# Fitting a helical minibinder to a EutP/PduV protein

How does a binder grip a surface where greasy side chains, exposed backbone and polar groups sit close together? It has to cover the hydrophobic parts without burying polar atoms that lack a partner. That is the problem posed by this EutP/PduV family microcompartment system protein from Clostridium sardiniense.

Target sequence: MRKKRIMVVGPSRSGKTTIVNYLNDYNGPLKRTADVIYGENTMDIPSSYMENAWMYKHIIALAQDAKKIVFVLDSKNPKEVIGDGFSKLFNIEVIGVINKADSNYENIDKCKQSLKRIGIVEPYFLIRENSEVDIKKLKEYLLK

Starting minibinder, 91 residues: QEEEEEEEEEEEEEEEREYLKEIFELFDELNQIIKALEDNEDNQGLAREIRRNKVKVALESKNLKEMVKALEKLLKKYEKKVKKLQEEEEQ

The two are predicted to dock like this:
């Protein structure tokens, strides 16, 4: 059985790359195939795929090789996400991650509401800036 | 002229969002069928077929409108197959 990767998605400026780096145990060269960046444990989906309705067919296809999906939002820059119901595309677990969760409660709550509209259920992983504890919890959950 | 171009772009984006919403709902329904089938080892082949064909349809479609129509046909096909299986189990 071939090893499947964690598919990482999110809007531009979500801090997605930081999450991707933490999830890879290997610090070697990343492999780029088209616009998707593959690490040992991840496939990093370009933010533009979430912002263009036509590109969603590529996300659907790539998810066949995913064991779980991580959707990353940045609480310091809480954006409206146009993918209401996005989680409905998948029959694998979709995990919500709120990055830079040191911001005020209102911004974190906006991120939680966005994840809810996307269809992602609680609990969400709140990742404080530079918190090794928060990252370790996420990594242990995703790689179990 | 610029105002008309902006209105046309907004109308196209709204149409695309509506198709995308329909696509999400159609996938949700197909995924529910897959989950119901996966509880029974005898239905694993059909579940795998649905998983493969929903992706194939999405990739082969040339636009979002065509994708909606193709997914609707696929959903009707598998709803019919599931109903038939349920009738056979009740006998």

All structures and binding outcomes here are computed, and none is measured. Each trial edits the binder and is compared with the current lead, initially the starting design.

## The three binder helices

In helix 1, F24 lies across target Y56, G83 to F86 and L89, N31 hydrogen-bonds to the backbone of target K88 to F90, and E16 grazes target A53. In helix 2, A58 brushes target K57 and I60. Can E16→Y + F24→Y + N31→W + A58→V at least match the current lead?

No, predicted binding falls far short, with no reliable bound structure. Every edit adds bulk, so crowding is plausible, and tryptophan cannot reproduce asparagine's hydrogen bonds.

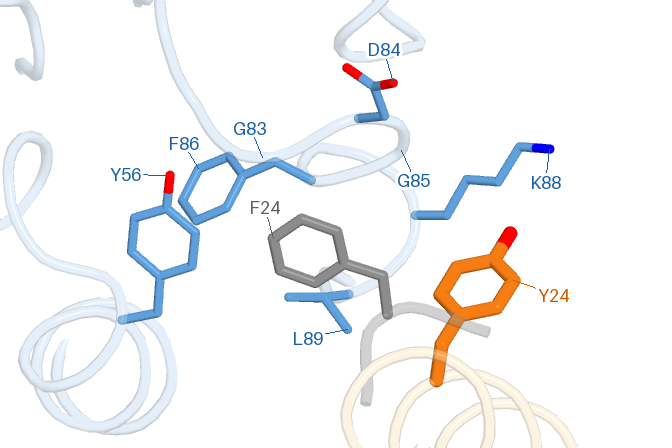
F24→Y beside target Y56, G83 to F86, K88 and L89, with the old side chain gray, the new one orange and target residues blue. Here and below, any dashes link polar atoms that lie close in one sampled model; the text follows the consensus of the predictions, so the two can differ.

Binder E25 forms a salt bridge with target K88, V55 rests on target A61 and Q64, and N63 and M67 skim target W54. Before it is ordered, is E25→A + V55→F + N63→P + M67→I expected to hurt binding?

Yes, badly, and the model cannot place the binder with confidence. Phenylalanine may be too large against the target helix, or proline may distort the binder's loop.

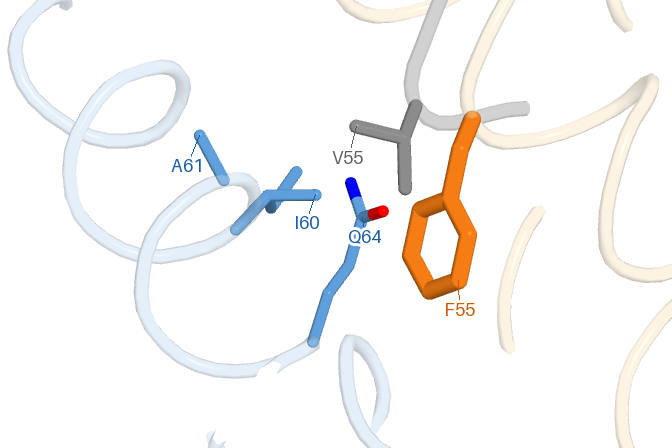
V55→F near target I60, A61 and Q64.

Binder L20 covers target A53 and Y56, and L64 in helix 3 covers target A53 and W54. Is changing both, along with E25 and V55, in L20→N + E25→A + V55→L + L64→I likely to be harmful?

Yes, the predicted harm is large, and no dependable complex emerges. Polar asparagine on a hydrophobic patch is one suspect among the four edits.

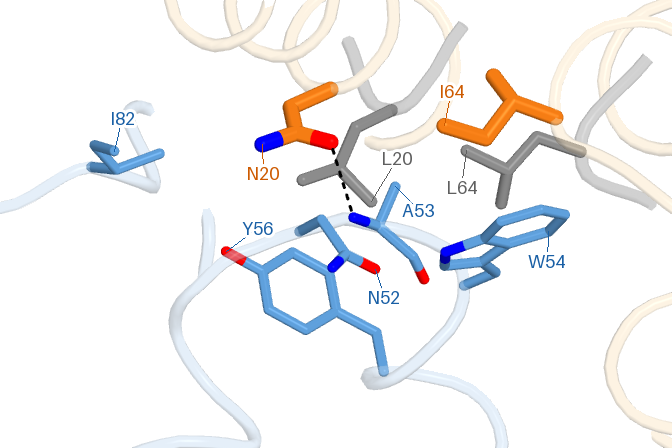
L20→N + L64→I around target A53, W54 and Y56.

## The target's glycine loop and its surroundings

Binder F24 spreads its ring over the target loop G83 to G85 and onto Y56, F86 and L89. Does F24→I alone raise, lower or preserve predicted binding?

It raises it, and this variant becomes the current lead. I24 touches only target G83, G85 and L89. Elsewhere, binder N31 and K54 gain hydrogen bonds to target N91 and R51 settles against it, while the E25 salt bridge disappears. Glycines leave their backbone exposed, and a compact side chain may sit against it more comfortably than a rigid ring.

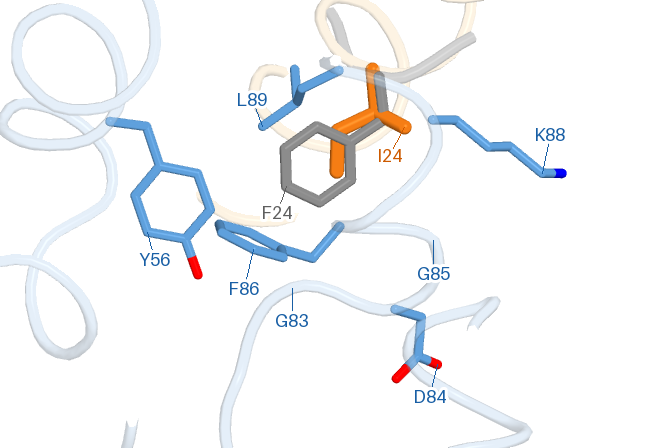
F24→I against target Y56, G83 to F86, K88 and L89.

Binder F27 rests on target I60 and L89, N31 bonds to the target's backbone and N91, L59 meets target K57 and A61, and S61 grazes target W54 and K57. Is F27→K + N31→L + L59→Y + S61→D worth pursuing?

No, it is predicted to bind far worse, with no trustworthy docked position. It puts a charge on a greasy patch and removes a hydrogen-bonding amide, and either could be costly.

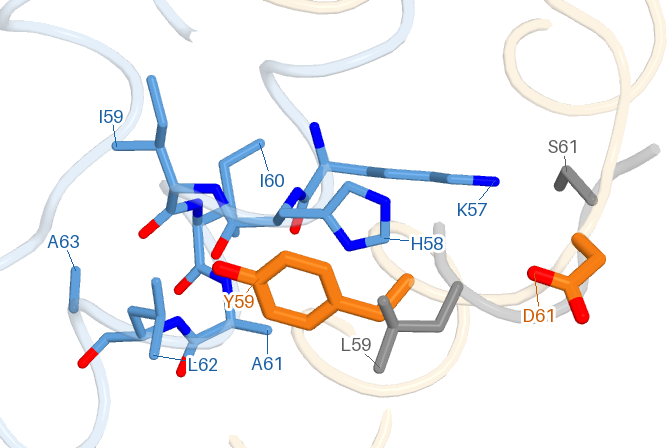
L59→Y + S61→D, laid onto the earlier design's pose, near target K57, I60 and A61.

Binder E38, in helix 1, has no lasting contact with the target. Does E38→R keep up with the current lead?

Yes, it roughly matches it in prediction, and is not kept. Arginine finds no partner either, which probably explains why reversing the charge matters so little, although binder R51 slips off target N91.

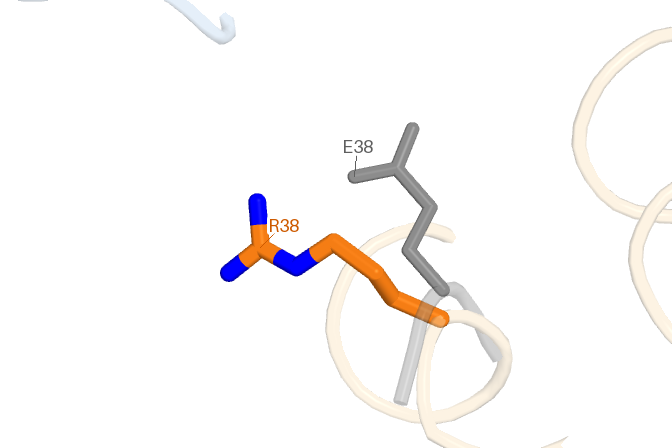
E38→R, with no target residue close enough to draw.

Binder L20, V55 and L64 line the target helix from A53 to Q64, while I34 just reaches target N91. Would ordering L20→F + I34→M + V55→I + L64→V mean giving up predicted binding?

Yes, it suffers. F20 trades target Y56 for W54, I55 adds I60, V64 loses A53, and M34 remains peripheral. Binder N31 and K54 lose their hydrogen bonds to target N91, and R51 leaves it too. Reshaping the hydrophobic face may shift the binder enough to disturb these distant contacts.

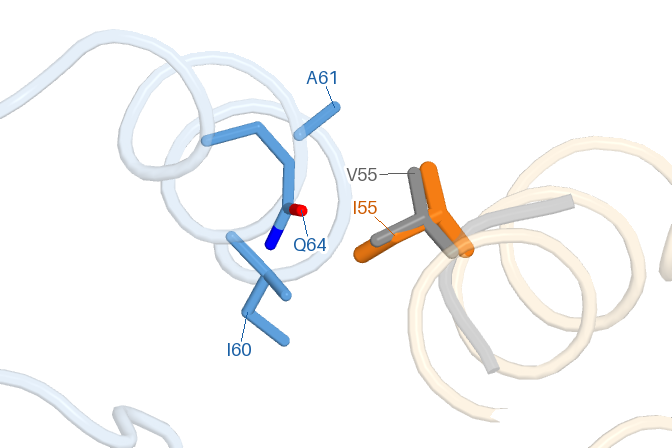
V55→I beside target I60, A61 and Q64.

Binder D28 leans on target K88. Is D28→A likely to do damage?

No, it is predicted to be neutral, and the current lead stays. Alanine still touches K88, suggesting that this contact does not need the negative charge.

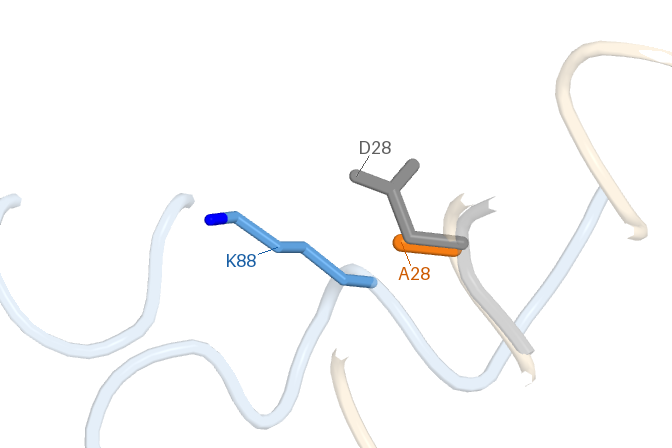
D28→A next to target K88.

Binder I24 sits on target G83, G85 and L89, K54 bonds to target N91, and A58 and S61 lie just off target K57. Which way does I24→F + K54→F + A58→H + S61→Y move predicted binding?

Sharply down, leaving no convincing complex. Four new rings may overcrowd the face, though no single one can be blamed.

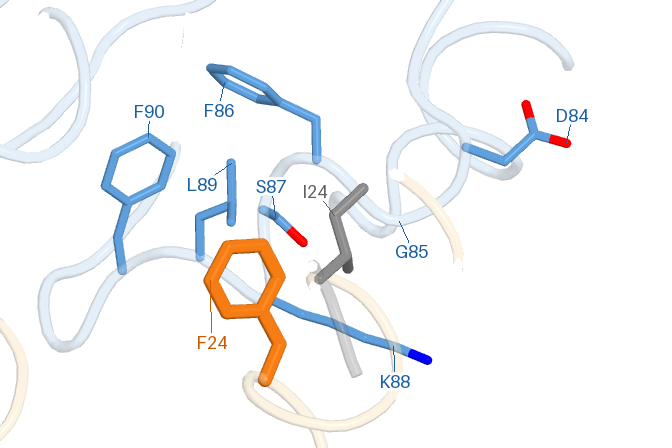
I24→F, laid onto the earlier design's pose, beside target D84 to F90.

## The target helix from A53 to Q64

Binder R51 lies against target N91, L64 against A53 and W54, and M67 against W54 and K57, while Q86 has no steady partner. Does R51→N + L64→M + M67→W + Q86→I deserve a follow-up?

Yes, it is predicted to bind better and becomes the current lead, with all four edits carried forward. N51 hydrogen-bonds to both target Q64 and N91. M64 keeps the leucine's partners, W67 extends to target I60, and I86 stays clear of the interface. Binder N31 and K54 give up their bonds to N91, and L59 leaves target K57. The bridging amide and broad indole are plausible contributors, but neither is tested alone.

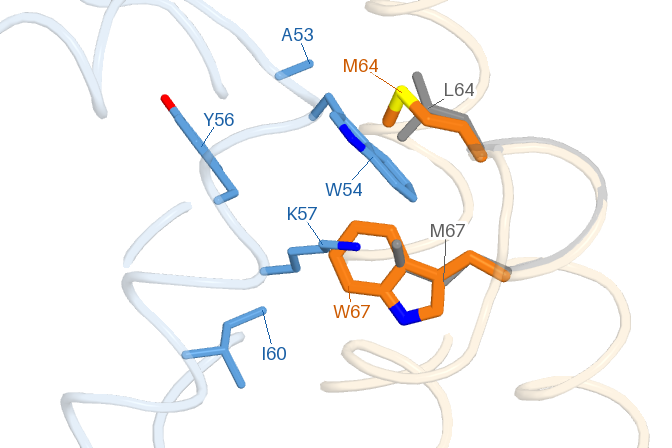
M67→W + L64→M against target A53, W54, Y56, K57 and I60.

Binder I24 now meets target G83, G85, K88 and L89, M64 covers target A53 and W54, N63 skims W54, and E66 has no stable contact. Does I24→F + N63→S + M64→L + E66→D clear the new bar?

No, its predicted binding falls short. F24 reaches more of the target, including Y56 and F86, but L64 only brushes W54 and binder W67 loses that tryptophan. S63 and D66 add nothing. The ring may prop the binder away from W54, consistent with the earlier advantage of isoleucine.

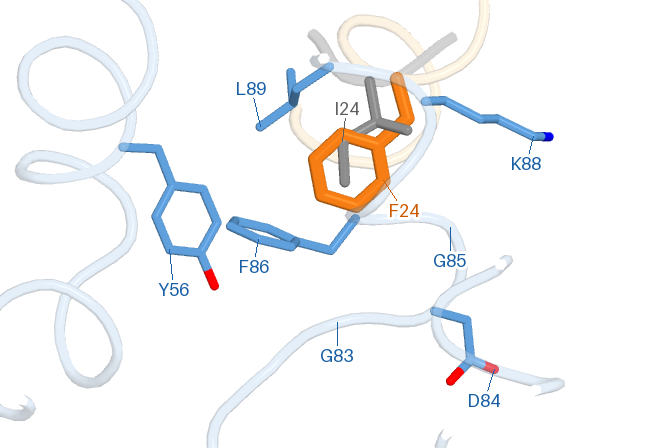
I24→F over target Y56, G83 to F86, K88 and L89.

Binder L20 covers target A53 and Y56, F27 covers I60 and L89, N51 links Q64 and N91, and S61 is near W54. Should an order for L20→M + F27→W + N51→H + S61→Y come with a warning about binding?

Yes, the predicted loss is large, and the binder's placement becomes uncertain. Tryptophan may overfill the space at position 27, and histidine may not reproduce the amide's bridge.

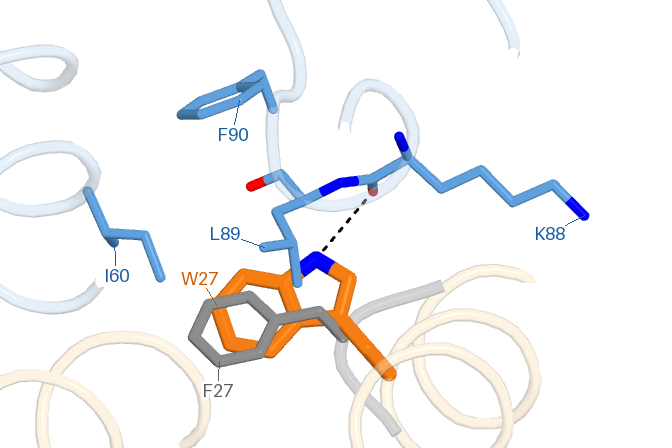
F27→W among target I60, K88, L89 and F90.

Binder S61, in a loop, makes only glancing contact with target W54 and K57. Is S61→A likely to be harmful?

No, it is predicted to be neutral and is not adopted. Alanine makes the same slight contacts, so the hydroxyl seems dispensable.

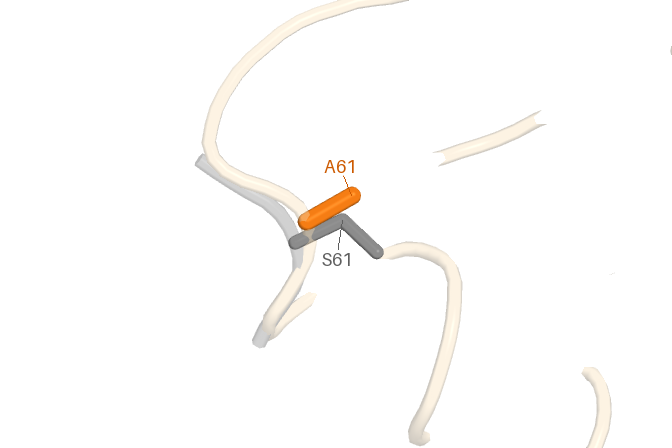
S61→A, with no target residue near enough to show.

## The glycine loop and the Q64–N91 edge

Binder I24 spans target G83, G85, K88 and L89. Does I24→A strengthen, weaken or preserve predicted binding?

It weakens it. Alanine retains only G85. A methyl group probably leaves space unfilled, so the advantage of isoleucine over phenylalanine seems to reflect fit and not simply smaller size.

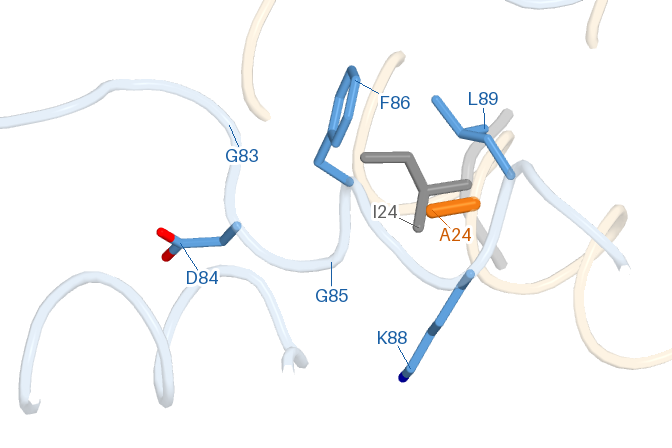
I24→A facing target G83 to F86, K88 and L89.

Binder R17 grazes target I82, I24 covers the glycine loop, N51 links target Q64 and N91, and L59 touches target A61. Is R17→G + I24→T + N51→D + L59→N worth taking further?

No, it is predicted to bind far worse. G17 and N59 lose steady contact, T24 holds only target G85 and K88, and D51 bonds only to N91. Binder M64 also leaves target A53. Hydrophobic cover shrinks, and aspartate lacks asparagine's hydrogen-bond donor, so the losses probably add up.

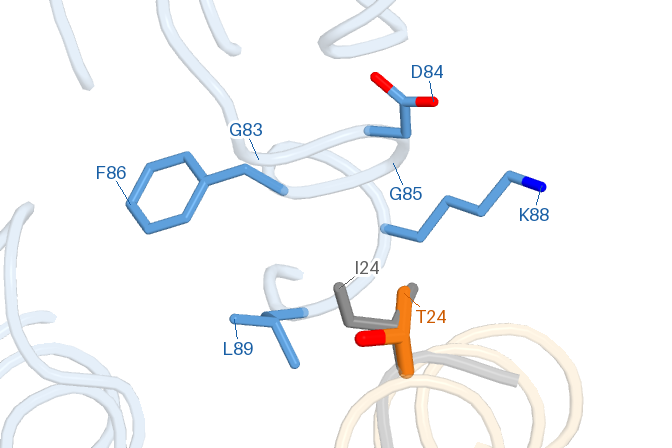
I24→T near target G83 to F86, K88 and L89.

With binder I24 on the glycine loop and N51 bonded to target Q64 and N91, K54 just reaches target N91 and K62 target W54. Is I24→M + N51→S + K54→T + K62→S at least as good as the current lead?

No, predicted binding falls far below it. M24 gains target Y56 and F86 but drops K88. S51 loses its hydrogen bonds, T54 loses contact, and S62 still skims W54. Serine is probably too short to bridge the target amides, though the other edits may share the blame.

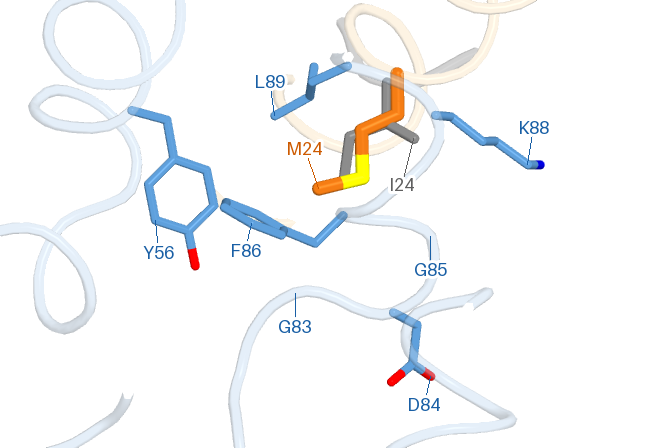
I24→M against target Y56, G83 to F86, K88 and L89.

## The whole interface

The best design carries F24→I + R51→N + L64→M + M67→W + Q86→I. It is predicted to bind far better than the start, with a confidently modelled interface.

Final sequence: QEEEEEEEEEEEEEEEREYLKEIIELFDELNQIIKALEDNEDNQGLAREINRNKVKVALESKNMKEWVKALEKLLKKYEKKVKKLIEEEEQ

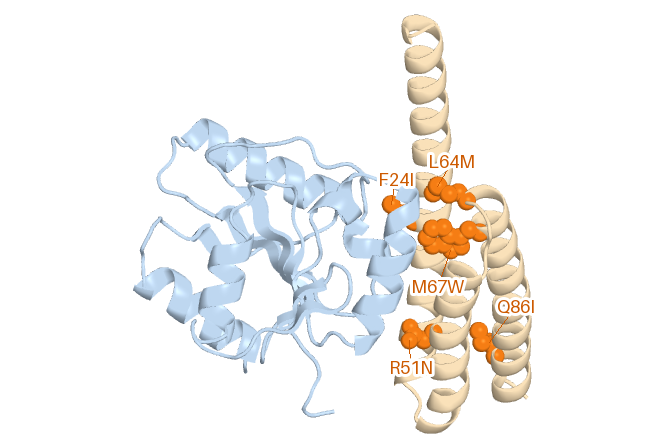
The final complex, with the target pale blue, the binder pale orange and side chains that differ from the start as orange spheres.

What does this target want from a binder? The clearest predicted preference is at binder position 24, where medium-sized, branched isoleucine on target G83, G85, K88 and L89 beats both phenylalanine and alanine.

The predictions also favor a continuous hydrophobic face, though this evidence comes from grouped edits. Binder L20 covers target A53 and Y56, F27 covers I60 and L89, V55 and L59 flank A61, and M64 and W67 share W54. At the edge they favor amides, with binder N31 bonding to the backbone of target K88 and N51 bridging target Q64 and N91.

Binder positions 28, 38 and 61 tolerate the single edits tried. The predictions argue against adding several bulky residues at once, putting polar groups on the hydrophobic face, or assuming that a side chain touching more of the target fits it better.